User: The serine of an Asp-Ser-Leu motif marks the site on my target, a phosphopantetheine-binding protein from Streptomyces.

The target sequence is: MINASPVNHEPEQGVVMSQASAESSALERLLEVISDTLEMEVKDGSVSFLGLGGDSLAAIIVAETLREEGLIVEIGDIFSDMPLERVATALQAP

The starting binder, a nanobody, is: QVQLVESGGGLVQAGGSLRLSCAASGRTFDIDFMGWFRQAPGKEREFVAAIFADRPRAYYADSVKGRFTISRDNAKNTVYLQMNSLKPEDTAVYYCAAIEVPRSGSGSLGASYYWGQGTQVTVSS

Predicted complex (target, then binder):
């Protein structure tokens, strides 16, 4: 009795990190960084950076702070009327 | 086109103070902010402090708030970083930066950064 050549399947990677969970964590971090930079408490992702009165230098500081933590975002996405919850979906991990 | 010259770095004991200077020359009228970043060996560059060219609004990294103060002399196109209560973890090369944001309607989303050569700050325990 001779074994047939086994077809080895590599297990499908659990590729699904929950998109909602990752985005919720990214949003939470984004709001913390914005709160620190603007020196205000921001808990609601439905607001925009411009709606909070953020300026262009503050947007640069937020982007640089996130980069130091491995989260990448364009300054133009931050410095806009885009709701912060949508900005969080644009964050990228390295 | 924009040249930045840092000075004031050196070796200092923990708890001490240093004052960094950064003089800008060249085509400086388009610069929106000036500030300081630092990089310790093996770490990513990190923001320290920045100030608008045309108003007194400034921002600080949390790690330096209350200890560092940025200021600007508009007549000299020079920014200063007063660093007090220095700690060994402040040891880094400090880079002056001048930052130009894209003009409205340009289509660009990125800022332009102009960097100095850096000045070493070493804080010994």
């Amino acid at each position: 009795m001779i074994n047939a050549s086994p077809v080895n399947h590599e297990p499908e990677q659990g590729v699904v990190m929950s998109q909602a969970s990752a985005e919720s964590s990214a949003l939470e971090r984004l709001l913390e960084v914005i709160s620190d930079t603007l020196e205000m408490e921001v808990k609601d992702g439905s607001v925009s950076f411009l709606g909070l009165g953020g300026d262009s230098l503050a947007a640069i500081i937020v982007a640089e702070t996130l980069r130091e933590e491995g989260l990448i975002v364009e300054i133009g996405d931050i410095f806009s009327d885009m709701p912060l919850e949508r900005v969080a979906t644009a964050l990228q991990a390295p | 086109q924009v040249q930045l010259v840092e000075s004031g770095g050196g070796l200092v004991q923990a708890g001490g103070s240093l004052r960094l200077s950064c003089a800008a020359s060249g085509r400086t009228f388009d610069i929106d902010f000036m500030g300081w970043f630092r990089q310790a060996p093996g770490k990513e560059r990190e923001f320290v402090a920045a100030i608008f060219a045309d108003r007194p609004r400034a921002y600080y990294a949390d790690s330096v708030k209350g200890r560092f103060t940025i200021s600007r002399d508009n007549a000299k196109n020079t920014v200063y970083l007063q660093m007090n209560s220095l700690k060994p973890e402040d040891t880094a090369v400090y880079y002056c930066a001048a930052i130009e944001v894209p003009r409205s309607g340009s289509g660009s989303l990125g800022a332009s950064y102009y960097w100095g050569q850096g000045t070493q700050v070493t804080v010994s325990s």

How do they meet?

Advisor: Every structure and binding outcome here is computed, not measured. Numbering runs sequentially along each chain, without an antibody scheme. That serine is target Ser56, flanked by Asp55 and Leu57. The binder's CDR1 and CDR2 loops cover this motif, its framework meets target Ile61, Glu64, Arg67 and Glu68, and CDR3 reaches target Gly76.

User: Call the best binder so far the working design; all swaps are in the binder. Phe33 in CDR1 rests against target Ser56, Leu57 and Ile60. Does F33H favour or disfavour binding?

Advisor: It is predicted to disfavour binding. No reliable pose emerges, so the lost hydrophobic cover is only a possible cause.

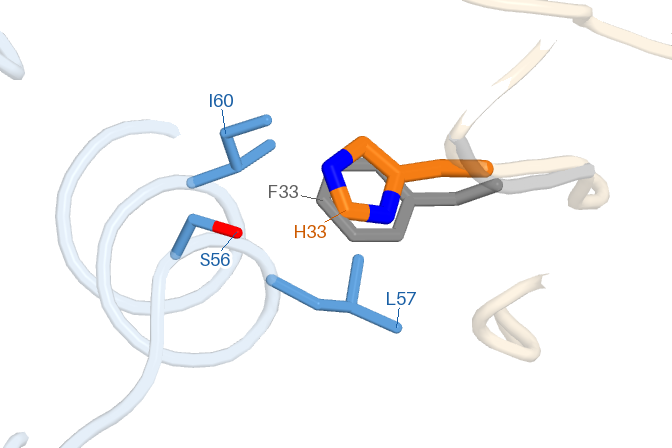
F33H overlaid on the earlier pose, with the old side chain gray, the new one orange, and target Ser56, Leu57 and Ile60 blue. Dashes in these pictures mark polar contacts in a single prediction; some don't hold up in repeat predictions, and the text doesn't count them.

User: Tyr59 in CDR2 hydrogen-bonds to target Asp55 and touches target Thr37, Leu57, Ala58 and Ile61. Should I expect Y59R to boost binding?

Advisor: Yes, a boost is predicted. Arginine keeps much of that packing, forms a salt bridge with target Asp55 and hydrogen-bonds to the target's Thr37 backbone. Positive charge probably suits this acidic patch. Y59R enters the working design.

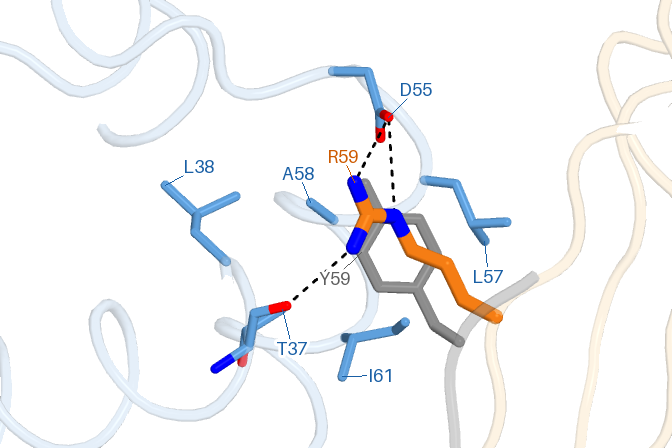
Y59R among target Thr37, Asp55, Leu57, Ala58 and Ile61.

User: Gly110 in CDR3 grazes target Glu74 and Ile75. What is the expected outcome of G110S?

Advisor: Predicted binding is greatly impaired, with no dependable pose. Glycine allows backbone shapes that serine resists, which may matter in this version of the binder.

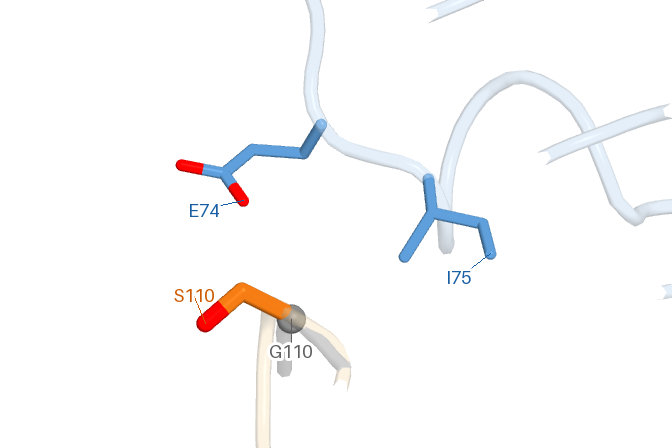
G110S overlaid on the earlier pose, beside target Glu74 and Ile75.

User: Neighbouring Ala111 lightly brushes target Ile60 and Ile75. Does the nanobody bind better with A111G?

Advisor: No, it is predicted to bind far worse, and its placement is uncertain. Removing the methyl group may leave CDR3 too flexible.

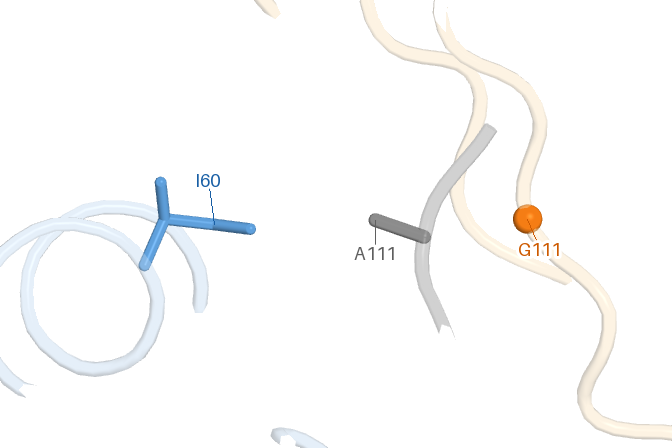
A111G overlaid on the earlier pose, near target Ile60.

User: Binder Phe33, Ala50, Phe52 and Arg59 surround target Leu57, the last two also meeting target Asp55. Which binds more tightly, F33R/A50G/F52H/R59G or the working design?

Advisor: The working design, by a wide computed margin. The mutant has no trustworthy pose. It plausibly dismantles the pocket around target Leu57, though no single swap can be blamed.

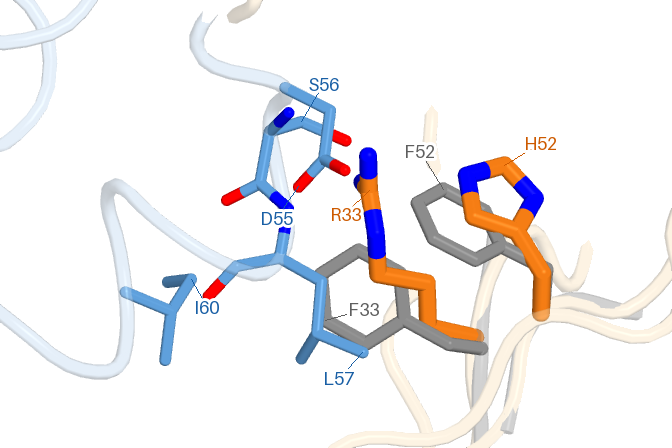
F33R and F52H overlaid on the earlier pose, with target Asp55, Ser56, Leu57 and Ile60.

User: Binder Phe33 covers target Ser56, Leu57 and Ile60, binder Phe52 meets target Asp55 and Leu57, and binder Gly110 skims target Glu74. Comment on F33H/F52Y/G110S.

Advisor: It favours binding in the predictions and becomes the working design. His33 hydrogen-bonds to target Ser56 and the target's Leu57 backbone, Tyr52 to target Asp55, and Ser110 to target Glu74. Both rings still lie against target Leu57, so polar bonds apparently supplement the packing. F33H and G110S each fare poorly alone, which suggests their effects depend on the accompanying swaps.

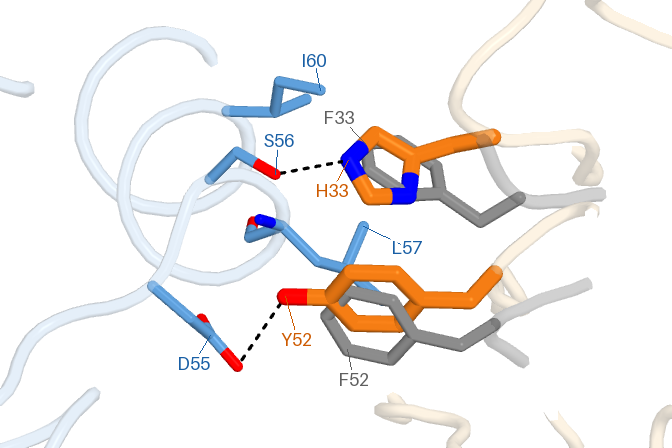
F33H and F52Y beside target Asp55, Ser56, Leu57 and Ile60.

User: Binder Arg57 and Arg59 pair with target Asp55, binder Ala58 grazes target Leu57, and binder Ser110 bonds to target Glu74. Should I expect a boost from R57D/A58L/R59F/S110L?

Advisor: No, expect a steep decline. No clear pose is found. Losing both positive charges and putting an acid near target Asp55 probably contributes.

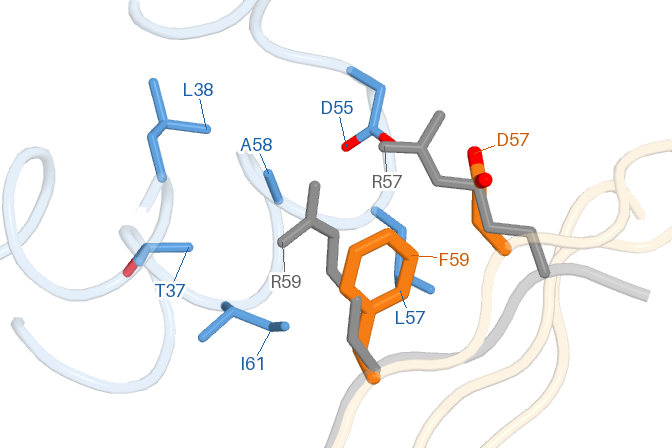
R59F and R57D overlaid on the earlier pose, near target Thr37, Asp55 and Leu57.

User: Binder Tyr52 and Arg57 engage target Asp55, Ile99 in CDR3 meets target Ile60, and binder Ser110 bonds to target Glu74. Report the outlook for Y52N/R57E/I99T/S110N.

Advisor: Modelled binding is severely impaired. The pose shifts, and although Thr99 hydrogen-bonds to target Ser56, the other new residues make no lasting contact. Repulsion between binder Glu57 and target Asp55 may be partly responsible.

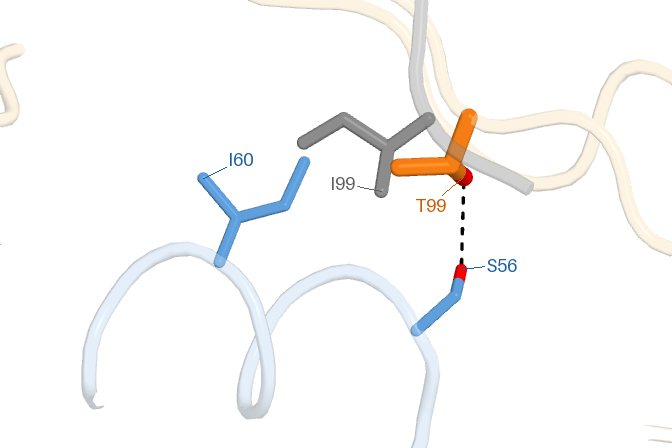
I99T near target Ser56 and Ile60, with the old binder overlaid on the new pose.

User: Binder Ile51 grazes target Leu57, binder Arg59 pairs with target Asp55, and Leu109 in CDR3 lies along target Glu74 to Gly76. Is binding better with I51L/R59Y/L109S?

Advisor: No, it is computed to be much worse. Leu51 remains marginal, Tyr59 trades the salt bridge for a hydrogen bond, and Ser109 keeps target Gly76 but loses Glu74 and Ile75. Binder Lys65 also loses its salt bridge to target Glu39. These losses may add up.

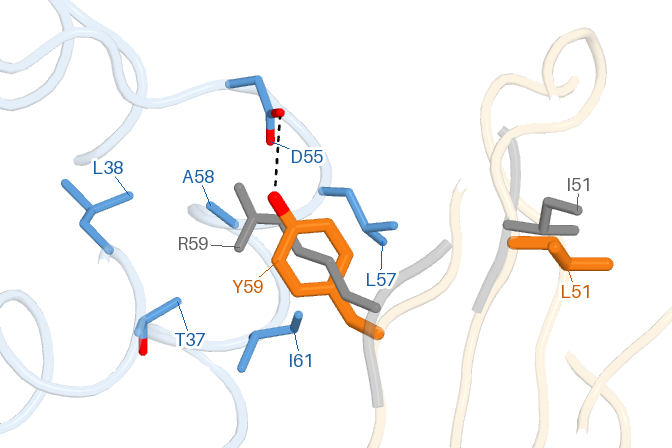
R59Y and I51L near target Thr37, Asp55, Leu57 and Ile61.

User: Binder Arg57 and Arg59 pair with target Asp55, binder Val101 touches target Ser56, and binder Ser112 has no stable partner. Compare R57K/R59Y/V101L/S112L with the working design.

Advisor: The mutant is predicted to bind more tightly, and all its swaps carry forward. Lys57 keeps the salt bridge, Tyr59 regains its original contacts, and Leu101 reaches target Ile60, while Leu112 stays out of steady contact. Binder Leu109 now meets target Phe79. Better hydrophobic fit may explain the gain, but no swap is isolated.

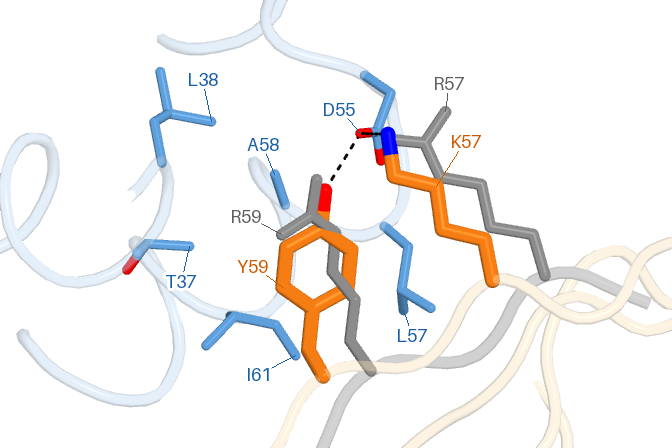
R59Y and R57K near target Thr37, Asp55, Leu57 and Ile61.

User: Binder His33 bonds to target Ser56, binder Leu101 meets target Ile60, binder Ser110 now just grazes target Ile75, and binder Ala53 has no regular contact. Does H33F/A53W/L101V/S110G favour binding?

Advisor: It strongly disfavours predicted binding. Phe33 restores its old packing but cannot make the hydrogen bond, Val101 scarcely reaches target Ile60, and Trp53 and Gly110 find no partner. Undoing parts of both earlier combinations probably contributes.

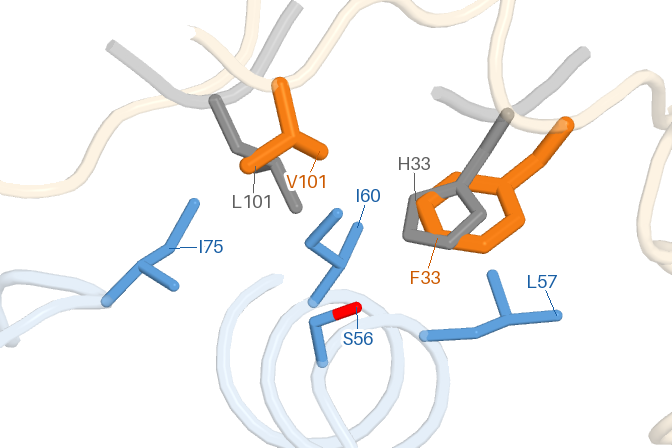
H33F and L101V with target Ser56, Leu57, Ile60 and Ile75.

User: Binder Ala53 sits off the interface, binder Lys57 pairs with target Asp55, and binder Leu109 contacts target Gly76 and Phe79. Should A53W/K57R/L109V boost binding?

Advisor: No, expect a decline. Arg57 and Val109 keep the same partners and Trp53 gains none, so the contacts do not explain it.

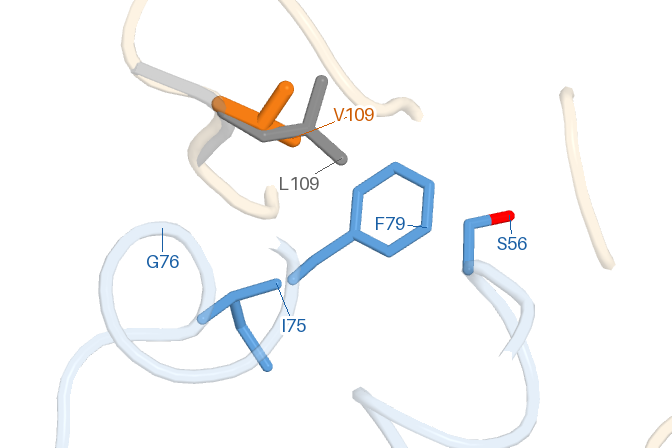
L109V with target Ser56, Ile75, Gly76 and Phe79.

User: Arg103 in CDR3 only brushes target Phe79. What is the expected result of R103Y?

Advisor: Binding is predicted to be greatly impaired, even though tyrosine settles against target Ser56 and Phe79. Losing a positive charge near an acidic target might outweigh the added packing.

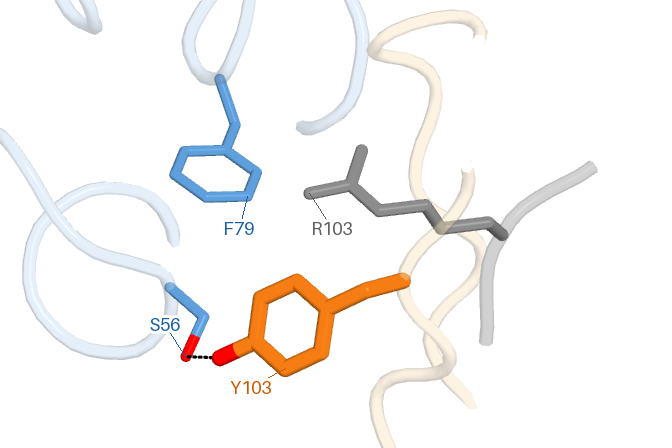
R103Y near target Ser56 and Phe79, with the old binder overlaid on the new pose.

User: Binder Ala50, Tyr52 and Tyr59 enclose target Leu57, both tyrosines bond to target Asp55, and binder Ile99 meets target Ile60. Does A50V/Y52D/Y59L/I99D bind better?

Advisor: No, the prediction is far worse, without a credible pose. Removing both rings while placing acids beside target Asp55 and hydrophobic Ile60 is probably a poor match.

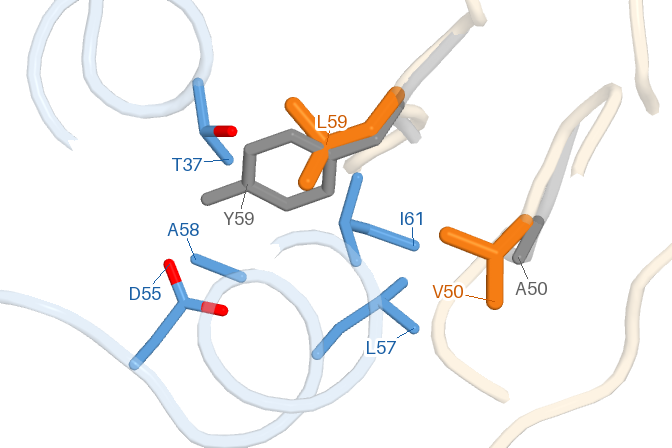
Y59L and A50V overlaid on the earlier pose, near target Asp55, Leu57 and Ile61.

User: Binder Ala53 and Ser104 lack stable contacts, while binder Leu109 meets target Gly76 and Phe79. Which binds more tightly, A53W/S104D/L109V or the working design?

Advisor: Neither; they look equivalent in the predictions, so the working design stays. Val109 keeps both partners, and the other swaps gain none. Since A53W/L109V is tolerated here, K57R may explain the earlier decline, unless S104D is compensating.

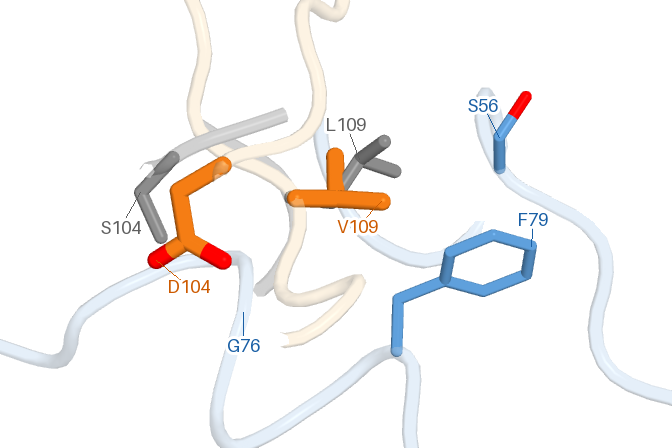
L109V and S104D with target Ser56, Gly76 and Phe79.

User: Gly105 in CDR3 makes no lasting target contact. Does G105S favour or disfavour binding?

Advisor: It is predicted to do neither and is not kept. Serine also stays clear of the target, presumably leaving the interface undisturbed.

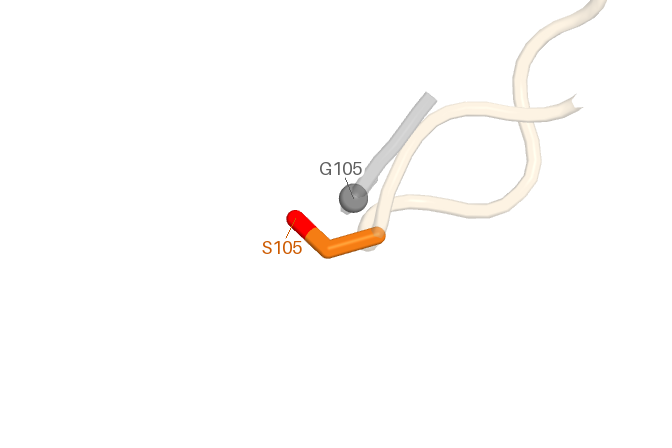
G105S, with no target residue near enough to draw.

User: Binder Arg55 has no steady partner, binder Arg103 grazes target Phe79, and binder Leu109 meets target Gly76 and Phe79. Should I expect R55G/R103Y/L109V to help binding?

Advisor: No, expect a large drop. Gly55 makes no contact, Tyr103 only skims target Phe79, and Val109 loses that ring while keeping its backbone bond. R103Y is a likely contributor, given its result alone.

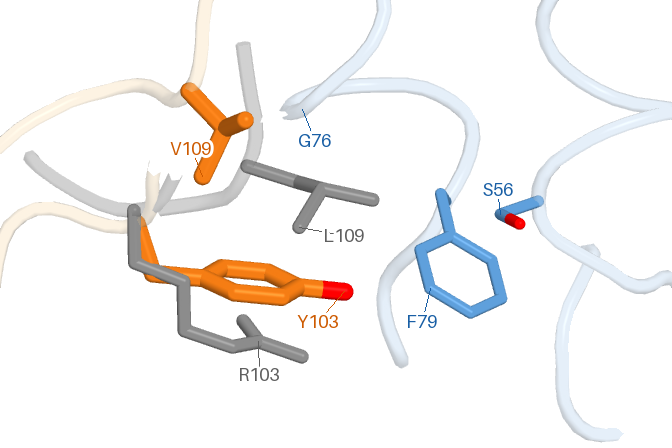
L109V and R103Y with target Ser56, Gly76 and Phe79.

User: Binder Lys57 and Tyr59 engage target Asp55, binder Leu109 meets target Gly76 and Phe79, and binder Ala111 brushes target Ile75. Report the expected outcome of K57L/Y59R/L109R/A111L.

Advisor: Computed binding is heavily impaired. Arg59 pairs with target Asp55, Arg109 pairs with target Asp77, and Leu111 meets target Ile60 and Ile75. These gains apparently cannot offset losing the binder's Lys57 salt bridge and its hold on target Phe79, though the cause is uncertain.

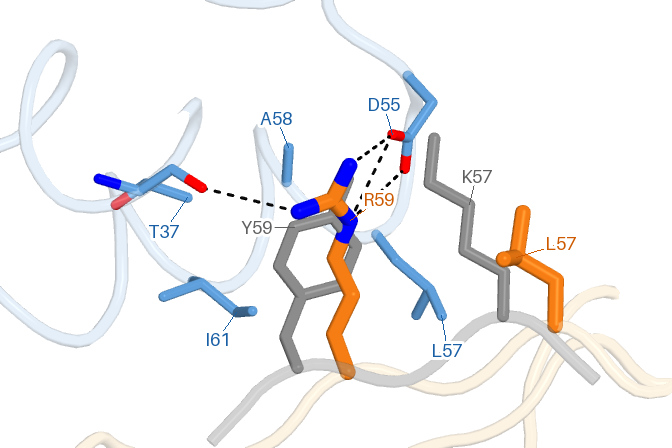
Y59R and K57L near target Thr37, Asp55, Leu57 and Ile61.

User: Which design is best overall?

Advisor: The one carrying F33H/F52Y/R57K/V101L/G110S/S112L, with Tyr59 restored. It is predicted to bind far better than the starting nanobody, and its interface is modelled with confidence.

Its sequence is: QVQLVESGGGLVQAGGSLRLSCAASGRTFDIDHMGWFRQAPGKEREFVAAIYADRPKAYYADSVKGRFTISRDNAKNTVYLQMNSLKPEDTAVYYCAAIELPRSGSGSLSALYYWGQGTQVTVSS

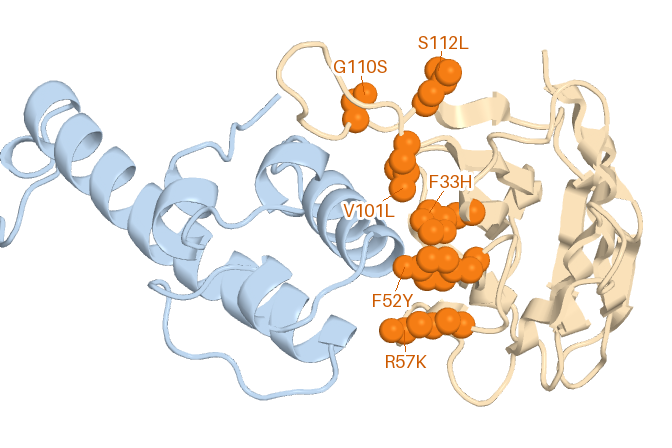
The final complex, with the target pale blue, the binder pale orange, and side chains that differ from the start as orange spheres.

User: What does this target want from a binder?

Advisor: The predictions favour rings that both pack and hydrogen-bond around target Asp55, Ser56 and Leu57. Binder His33, Tyr52 and Tyr59 do this, beside small Ala50 and positive Lys57. Arginine also serves at binder position 59 in some combinations.

In CDR3, they favour aliphatic side chains: Ile99 and Leu101 against target Ile60, and Leu109 against target Phe79, with its backbone bonded to target Gly76. Binder Ala111 and Arg103 appear worth keeping despite their slight contacts, while His33 and Ser110 are supported only together with Tyr52.

Unvaried binder residues complete the modelled interface: Phe47 on target Ile61, Lys65 on target Glu39, and Phe37, Arg45 and Tyr113 on target Glu64.

The predictions argue against placing acids near target Asp55, stripping the rings from around target Leu57, and assuming that an extra contact improves binding.